Side-chain swaps in an antibody Fv against a DUF952 protein

The target was a DUF952-domain-containing protein from Mortierellaceae.

Target sequence: MSNHPLAPSVDPSFVYKLISPASTFNPSDKVLPLSALDKADGFYHLSTSAQVPGTANRFFPKSKFNDLLILKIKFEAIKPQVKWEAAKGEHPTDVSRIFPHVYGDLLQEESIVGTILCEWDEEAEAWDFSSGWEDRLQK

Starting Fv (heavy chain H: and light chain L:, each numbered sequentially): VH: EVQLVESGPGLVQPSQSLSITCTVSGFTLKNAVIHWVRQSPGKGLEWLGVILGSGFSLYNAAFISRLSITKDNSKSQVFFKMNSLQPNDTAVYYCDRRERSKRYFAYWGQGTLVTVSA VL: DVLMTQSPLSLPVSLGDQASISCRSSQTLLDFDGNSKLEWYLQKPGQSPKLLIYKASNRAYGVPDRFSGSGSGTDFTLKISRVEAEDLGVYYCFQRYYLPFTFGGGTKLEIK

Predicted complex (target, then binder):
């Protein structure tokens, strides 16, 4: 299966996996476990840096999730497994809606280069992100 | 008034286990995130781990094989246990909590000195 | 692990002087909102560390305005515009973006 026509023309250096609850991540595992959504779809759902705040707020609201981890993943280590696809059933015209999906096993030691513990901002009622700053993230 | 108080054994023999209790008041432990840090003369400040509101703990990889952090919400206590202590584990041990509202503030306990005899 | 490097290790001053302390991280601390997850602490003798600055440049509750933080990404500076006796002690930078969280080695602010 080829990449979506709107896939990035330049590979990002890093892509990101959002994890909640944090207890589903064990740094000693060889293979990252699939989430329930990942299992249903048959691949890992990852995000570009720009996609992280939207993904966190849409799919990991504090009303349903008590914690949030973000795994920073070296794109070059997983590139052969990545397909740039729209969400299932969508036909977007905007690259912001094209996501890096990882097929097969994601090997933790080879690909994960950082773990971020997200904080909930009780005053803003949001994960410690704002939509106005997503372009400042490492690409 | 937010307060955290560490209570530990003072002196530990080599190869034995360390148990420290962090007793909290002035806030509800159930949803709080509590961190553990130690300070030694030669190594300075080291972050050891955290217990999340859920009761799940994350550890510094350097300590993960011998460290366990648990809690009892009904007692407002967090329990720190570290196995196989050696003399270089001699340090002041702290529990701490961040205030993440308009009054951004970090609350640290007074610390408890743990000495591992040579 | 993210290495936090402070300089100088010791900073002798006279009261009323301006002081400047540097901290560098081995990786960018810039989060998805564009905030640098860098904190500054002061530890006075016999006390636990006290938070001075969060998110690189914001003063914590009750911290005097003579303390200011600046920098972004990997390079950070703490400035004290007019050093007072109560400012003496050891200053630590601390990153809280990547696990494990890591501290700088400290800078001792002391009288000449």
């Amino acid at each position: 299966m080829s990449n979506h026509p709107l896939a990035p023309s330049v590979d990002p250096s890093f892509v990101y996996k959002l994890i909640s609850p944090a207890s589903t991540f064990n740094p000693s595992d060889k293979v990252l476990p699939l989430s329930a959504l990942d299992k249903a779809d048959g691949f890992y759902h990852l995000s570009t840096s720009a996609q992280v705040p939207g993904t966190a707020n849409r799919f990991f609201p504090k009303s349903k999730f008590n914690d949030l981890l973000i795994l920073k993943i070296k794109f070059e280590a997983i590139k052969p497994q990545v397909k740039w696809e729209a969400a299932k059933g969508e036909h977007p015209t905007d690259v912001s809606r094209i996501f890096p999906h990882v097929y097969g096993d994601l090997l933790q030691e080879e690909s994960i280069v950082g773990t971020i513990l997200c904080e909930w901002d009780e005053e803003a009622e949001a994960w410690d992100f704002s939509s106005g700053w997503e372009d400042r993230l490492q690409k | 008034e937010v307060q955290l108080v560490e209570s530990g054994p003072g002196l530990v023999q080599p190869s034995q286990s360390l148990s420290i209790t962090c007793t909290v008041s002035g806030f509800t432990l159930k949803n709080a995130v509590i961190h553990w840090v130690r300070q030694s003369p030669g190594k300075g400040l080291e972050w050891l781990g955290v217990i999340l509101g859920s009761g799940f703990s994350l550890y510094n990889a350097a300590f993960i094989s011998r460290l366990s952090i648990t809690k009892d919400n009904s007692k407002s206590q967090v329990f720190f246990k570290m196995n196989s202590l050696q003399p270089n584990d001699t340090a002041v041990y702290y529990c701490d909590r961040r205030e993440r509202s308009k009054r951004y503030f970090a609350y640290w306990g007074q610390g408890t000195l743990v000495t591992v005899s040579a | 692990d993210v290495l936090m490097t402070q300089s100088p290790l010791s900073l002798p001053v006279s009261l009323g002087d301006q002081a400047s302390i540097s901290c560098r991280s081995s990786q960018t601390l810039l989060d998805f909102d564009g905030n640098s997850k860098l904190e500054w602490y002061l530890q006075k003798p016999g006390q636990s560390p006290k938070l001075l600055i969060y998110k690189a440049s914001n003063r914590a509750y009750g911290v005097p305005d003579r303390f200011s933080g600046s920098g972004s990404g990997t390079d950070f500076t703490l400035k004290i515009s007019r050093v007072e006796a109560e400012d003496l002690g050891v200053y630590y930078c601390f990153q809280r973006y990547y696990l494990p969280f890591t501290f700088g080695g400290g800078t001792k602010l002391e009288i000449k």

All structures and binding changes described here were predicted by computation, and none was measured.

Candidate 1. H:Ser54→Tyr was paired with H:Phe56→Met in CDR-H2. The serine had only grazed target Asp67, while the phenylalanine had rested on target Ala22 and Ser23 in a helix. The predicted verdict was a severely impaired binder, and the starting Fv remained the working design. H:Tyr54 reached target Asn66 and hydrogen-bonded to Asp67, H:Met56 kept the helix contacts, and H:Leu58 met target Ala22 and Leu117. However, H:Leu52 left target Leu117, and L:Lys55 lost its salt bridge to target Asp128. These losses elsewhere may have outweighed the gains.

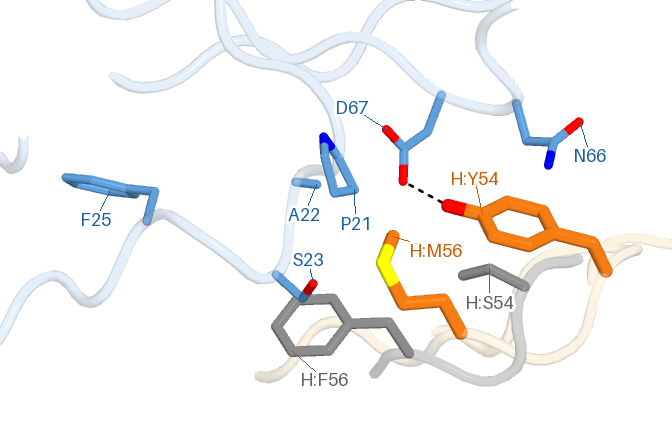
H:Ser54→Tyr and H:Phe56→Met, with old side chains in gray, new ones in orange, and target residues including Ala22, Ser23, Asn66 and Asp67 in blue. Here and below, any dashes link polar atoms that lie close in one sampled model; some don't hold up in repeat predictions, and the text doesn't count them.

Candidate 2. L:Lys37→Tyr replaced a CDR-L1 lysine that had formed a salt bridge with Asp128 in a target loop. The swap yielded a binder predicted to grip far less firmly than the working design, and it was dropped. The variant could not be placed reliably on the target. Tyrosine is neutral and bulky, so loss of the charge pairing was a plausible cause.

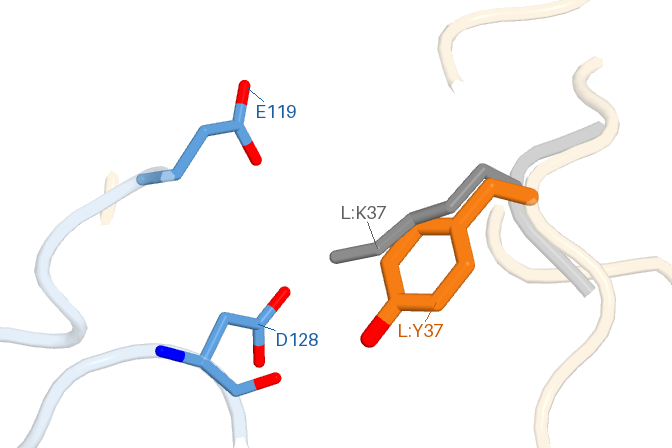
L:Lys37→Tyr overlaid on the working design's pose, with target Glu119 and Asp128.

Candidate 3. L:Leu99→Phe changed a CDR-L3 residue that had lain against Thr115 and Leu117 on a target strand and shared a backbone hydrogen bond with Thr115. Predicted engagement faded sharply relative to the working design, so the leucine stayed. No dependable binding geometry emerged. A larger, rigid ring may have kept the two backbones from approaching closely enough to pair.

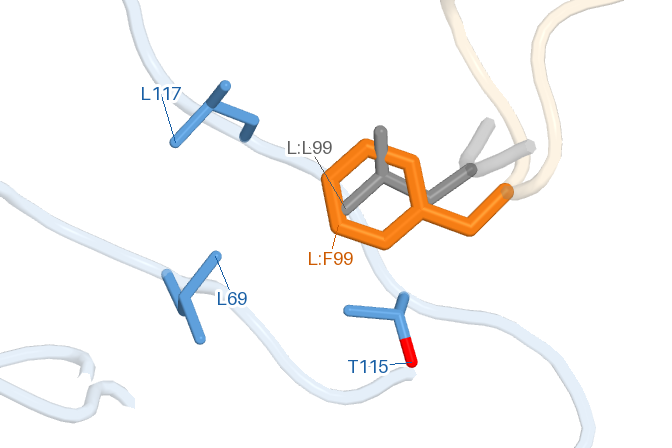
L:Leu99→Phe superimposed on the working design's pose, beside target Leu69, Thr115 and Leu117.

Candidate 4. L:Phe32→Val altered the CDR-L1 residue that had nestled among target Tyr16, Ser49, Val52, Pro53, Ile70, Ile116 and Phe129. Versus the working design, the variant was computed to bind far worse and was set aside. Its position on the target was uncertain. Valine is also hydrophobic, but it was probably too short to fill this largely nonpolar pocket.

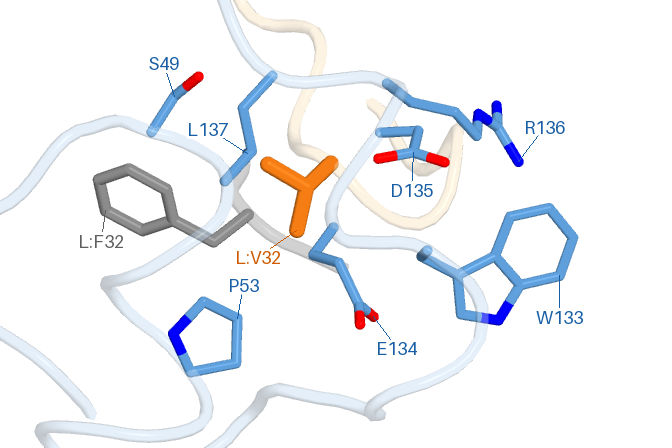
L:Phe32→Val laid onto the working design's pose, with target residues including Ser49, Pro53 and Trp133.

Candidate 5. L:Tyr97→Arg replaced a CDR-L3 ring that had leaned on target Ile116. The modelled verdict was an impaired binder compared with the working design, and the swap was not kept. The arginine still touched target Ile116, so the contacts alone did not explain the decline. A flexible, charged side chain may have covered that nonpolar surface less well than an aromatic ring.

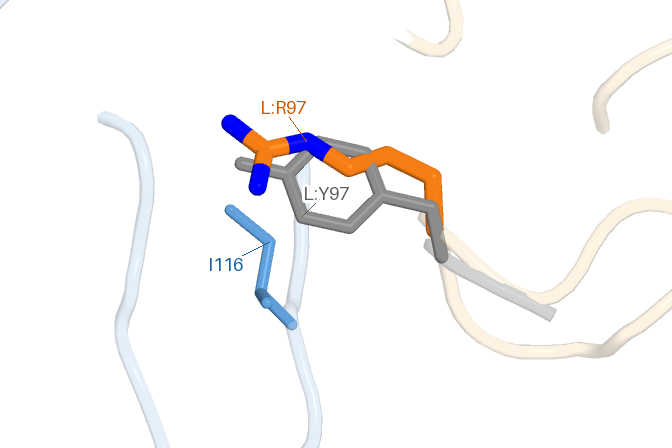
L:Tyr97→Arg next to target Ile116.

Candidate 6. L:Arg96→Tyr and L:Tyr98→Asp were made together in CDR-L3. The arginine had formed a salt bridge with target Glu119. The original tyrosine had hydrogen-bonded to target Lys72 and lain against Lys72, Gly114 and Ile116. The pair yielded a binder expected to hold far less firmly than the working design and was discarded. No trustworthy complex was obtained. Losing both a charge pair and a ring's packing surface probably cost more than aspartate could recover near target Lys72.

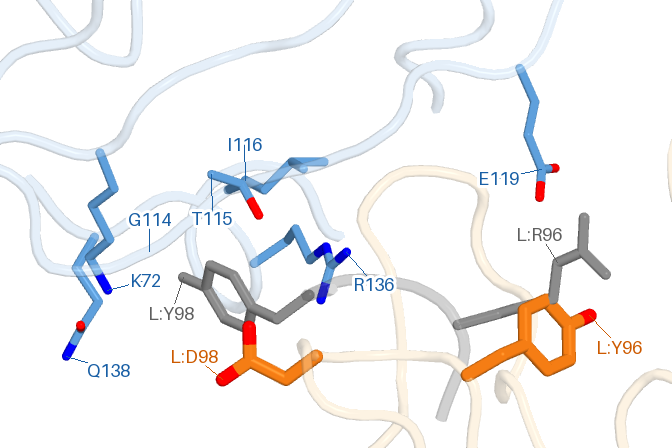
L:Arg96→Tyr and L:Tyr98→Asp, with target residues including Lys72, Gly114, Ile116 and Glu119.

Candidate 7. L:Arg96→Tyr was combined with L:Tyr98→Ile, again replacing the partner of target Glu119 and the ring beside target Lys72, Gly114 and Ile116. Modelled engagement fell far below that of the working design, and neither swap was retained. The new contacts could not be assigned with confidence. Isoleucine offered nonpolar surface but no side-chain hydrogen bond. Because this candidate and the previous one both removed L:Arg96, that shared change could also have accounted for both results.

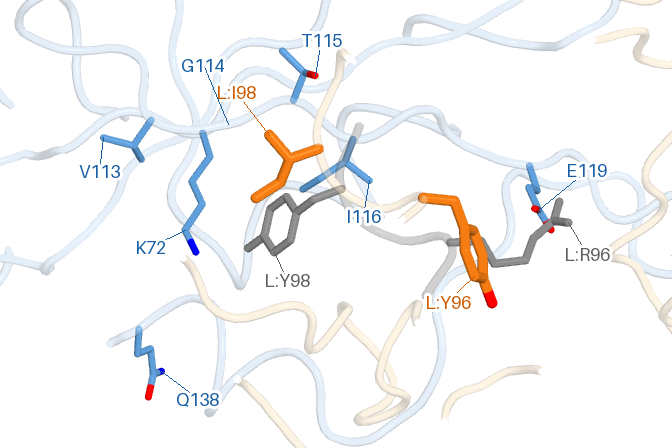
L:Arg96→Tyr and L:Tyr98→Ile, with target residues including Lys72, Thr115, Ile116 and Glu119.

Candidate 8. H:Ser54→Gly accompanied L:Tyr98→His. The serine had made only glancing contact with target Asp67, whereas the tyrosine had engaged target Lys72, Gly114 and Ile116. Versus the working design, predicted binding was far worse, and the pair was dropped. The variant had no well-defined placement. Histidine may have been too short to reproduce the tyrosine's hydrogen bond, or glycine may have loosened CDR-H2. The two effects could not be separated.

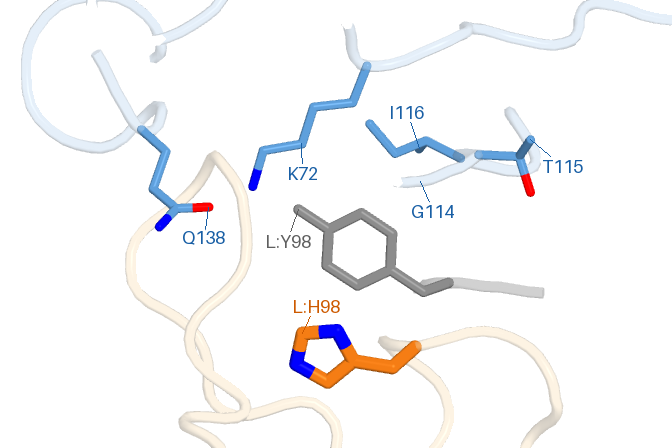
L:Tyr98→His among target residues including Lys72, Gly114 and Ile116.

Candidate 9. H:Arg100→Ser in CDR-H3 was joined by L:Lys37→Glu. The arginine had rested against target Glu119, and the lysine had paired with target Asp128. The computed verdict was a greatly impaired binder, leaving the working design unchanged. No reliable arrangement of the complex was found. Together the swaps removed two positive charges and added a negative one facing acidic target loops, which likely replaced attraction with repulsion.

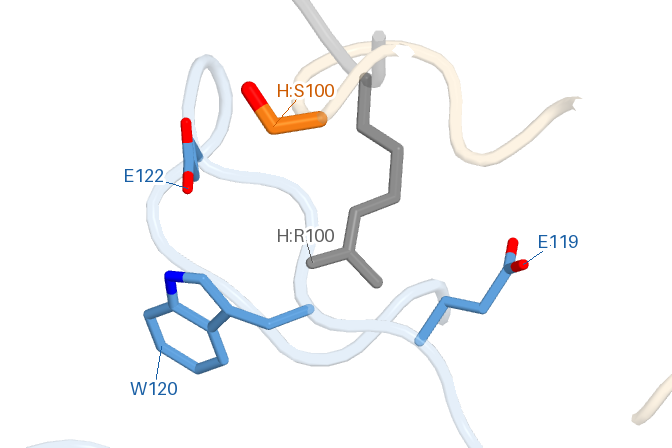
H:Arg100→Ser overlaid on the working design's pose, with target Glu119, Trp120 and Glu122.

Candidate 10. L:Asp33→Asn in CDR-L1 came with L:Tyr98→Lys. The aspartate had hydrogen-bonded to the backbone of target Phe129 and Ser130 and touched Trp133, while the tyrosine had met target Lys72, Gly114 and Ile116. The swaps yielded a binder with a far weaker predicted grip than the working design and were not carried forward. Its binding geometry remained unresolved. A lysine facing target Lys72 could have been repelled, although a cost from the asparagine could not be excluded.

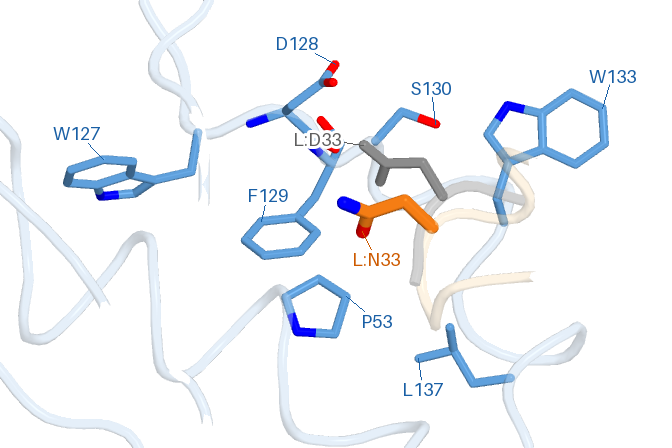
L:Asp33→Asn laid onto the working design's pose, with target residues including Asp128, Phe129, Ser130 and Trp133.

Candidate 11. L:Leu99→Met returned to the leucine that had paired with the backbone of target Thr115 and contacted Leu117. Computed engagement weakened greatly against the working design, and the leucine was kept. The model gave no convincing placement. Since both flexible methionine and rigid phenylalanine fared poorly, this site seemed to depend on leucine's compact, branched shape as well as its hydrophobicity.

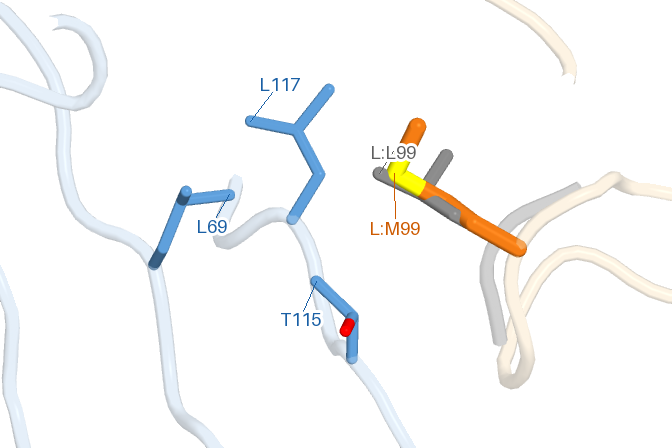
L:Leu99→Met superimposed on the working design's pose, near target Leu69, Thr115 and Leu117.

Candidate 12. H:Phe56→Tyr was paired with L:Tyr97→Trp. The heavy-chain ring had rested on target Ala22 and Ser23, and the light-chain ring on target Ile116. Versus the working design, the variant was predicted to bind far better, and it became the new working design. H:Tyr56 kept the helix contacts and added a hydrogen bond to the backbone of target Phe25, while L:Trp97 stayed on target Ile116. Elsewhere, L:Asp31 gained contact with target Phe129, and L:Tyr98 lost contact with target Gly114. The added hydroxyl and the broader ring could each have helped, but neither swap was tested alone.

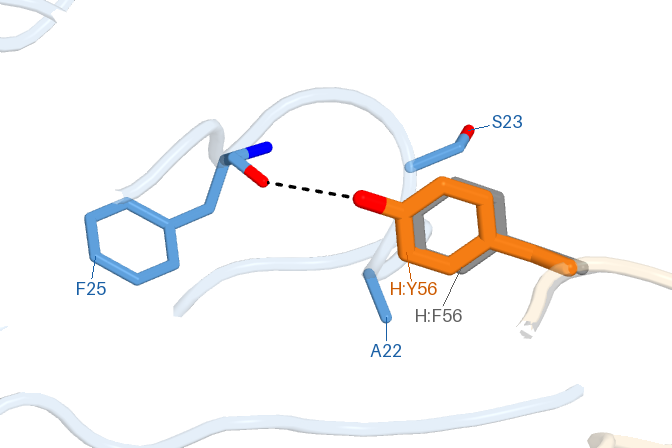
H:Phe56→Tyr with target Ala22, Ser23 and Phe25.

Candidate 13. H:Lys102→Arg changed a CDR-H3 residue that had lain against target Glu123. The predicted verdict was a binder about equivalent to the working design, so the lysine stayed. The arginine kept that contact and added a hydrogen bond from its backbone to target Glu123. Either long, positive side chain appeared adequate beside this acidic loop.

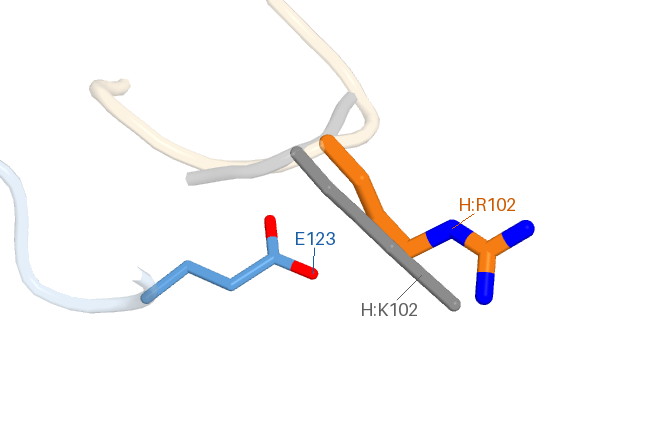
H:Lys102→Arg beside target Glu123.

Candidate 14. L:Asp33→Ala was made in CDR-L1. In the current working design, the aspartate had touched target Phe129 and Ser130, hydrogen-bonded to the backbone of Ser130 and Ser131, and formed a salt bridge with target Arg136. The swap yielded a binder predicted to grip more firmly, and it was adopted into the working design. L:Ala33 gave up those polar side-chain contacts but stayed against target Phe129 and formed a backbone-to-backbone hydrogen bond with it. The small side chain may have let the loops settle together while avoiding the cost of stripping water from a carboxylate. The earlier asparagine here had come with another swap and gave no independent test of that idea.

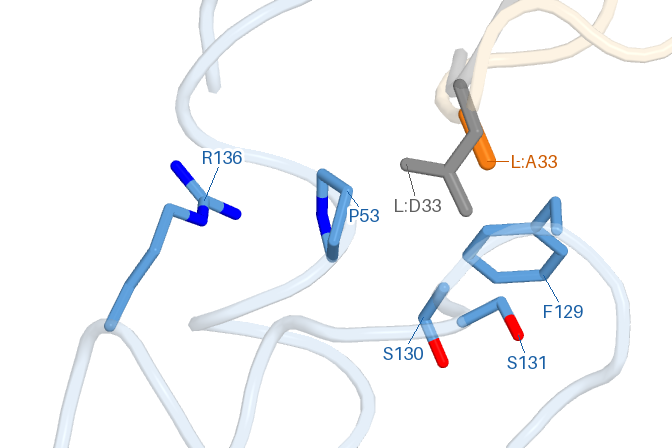
L:Asp33→Ala with target Pro53, Phe129, Ser130, Ser131 and Arg136.

The best design overall was candidate 14, which carried H:Phe56→Tyr, L:Tyr97→Trp and L:Asp33→Ala. It was predicted to bind far better than the starting Fv, and its interface was modelled with confidence.

Final Fv: VH: EVQLVESGPGLVQPSQSLSITCTVSGFTLKNAVIHWVRQSPGKGLEWLGVILGSGYSLYNAAFISRLSITKDNSKSQVFFKMNSLQPNDTAVYYCDRRERSKRYFAYWGQGTLVTVSA VL: DVLMTQSPLSLPVSLGDQASISCRSSQTLLDFAGNSKLEWYLQKPGQSPKLLIYKASNRAYGVPDRFSGSGSGTDFTLKISRVEAEDLGVYYCFQRWYLPFTFGGGTKLEIK

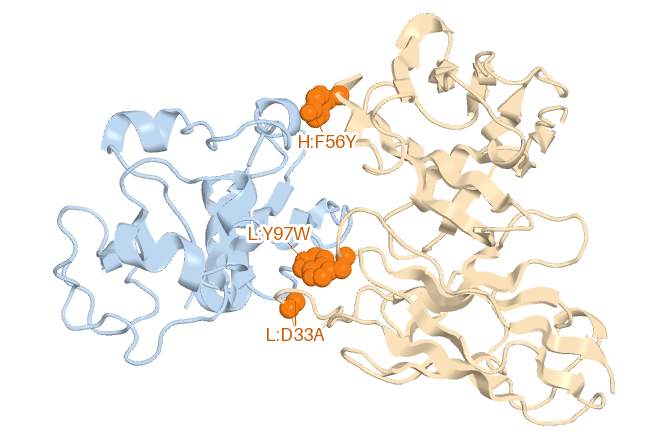
The whole final complex, with the target in pale blue, the binder in pale orange, and side chains that differ from the start as orange spheres.

For this target, the predictions favored a closely fitted hydrophobic core supplied mostly by the light chain. That meant a large ring at L:Phe32 in the nonpolar pocket, branched L:Leu99 along target Thr115 and Leu117, and aromatic L:Trp97 over target Ile116 and Phe129. Rings able to hydrogen-bond suited two further sites, L:Tyr98 at target Lys72 and H:Tyr56 at the backbone of target Phe25, although both positions were only changed in paired swaps. Small, neutral L:Ala33 was preferred to aspartate where the binder's backbone met target Phe129.

Around that core, the favored design set positive side chains against the acidic loops. L:Lys37 and L:Lys55 paired with target Asp128, L:Arg96 and H:Arg100 paired with target Glu119, and either lysine or arginine served at H:102 beside target Glu123. Of these charges, only that of L:Lys37 was removed on its own. The predictions argued against neutralizing or reversing the salt-bridging residues, shrinking L:Phe32, reshaping L:Leu99, or trading the CDR-L3 rings over target Ile116 for charged or smaller side chains.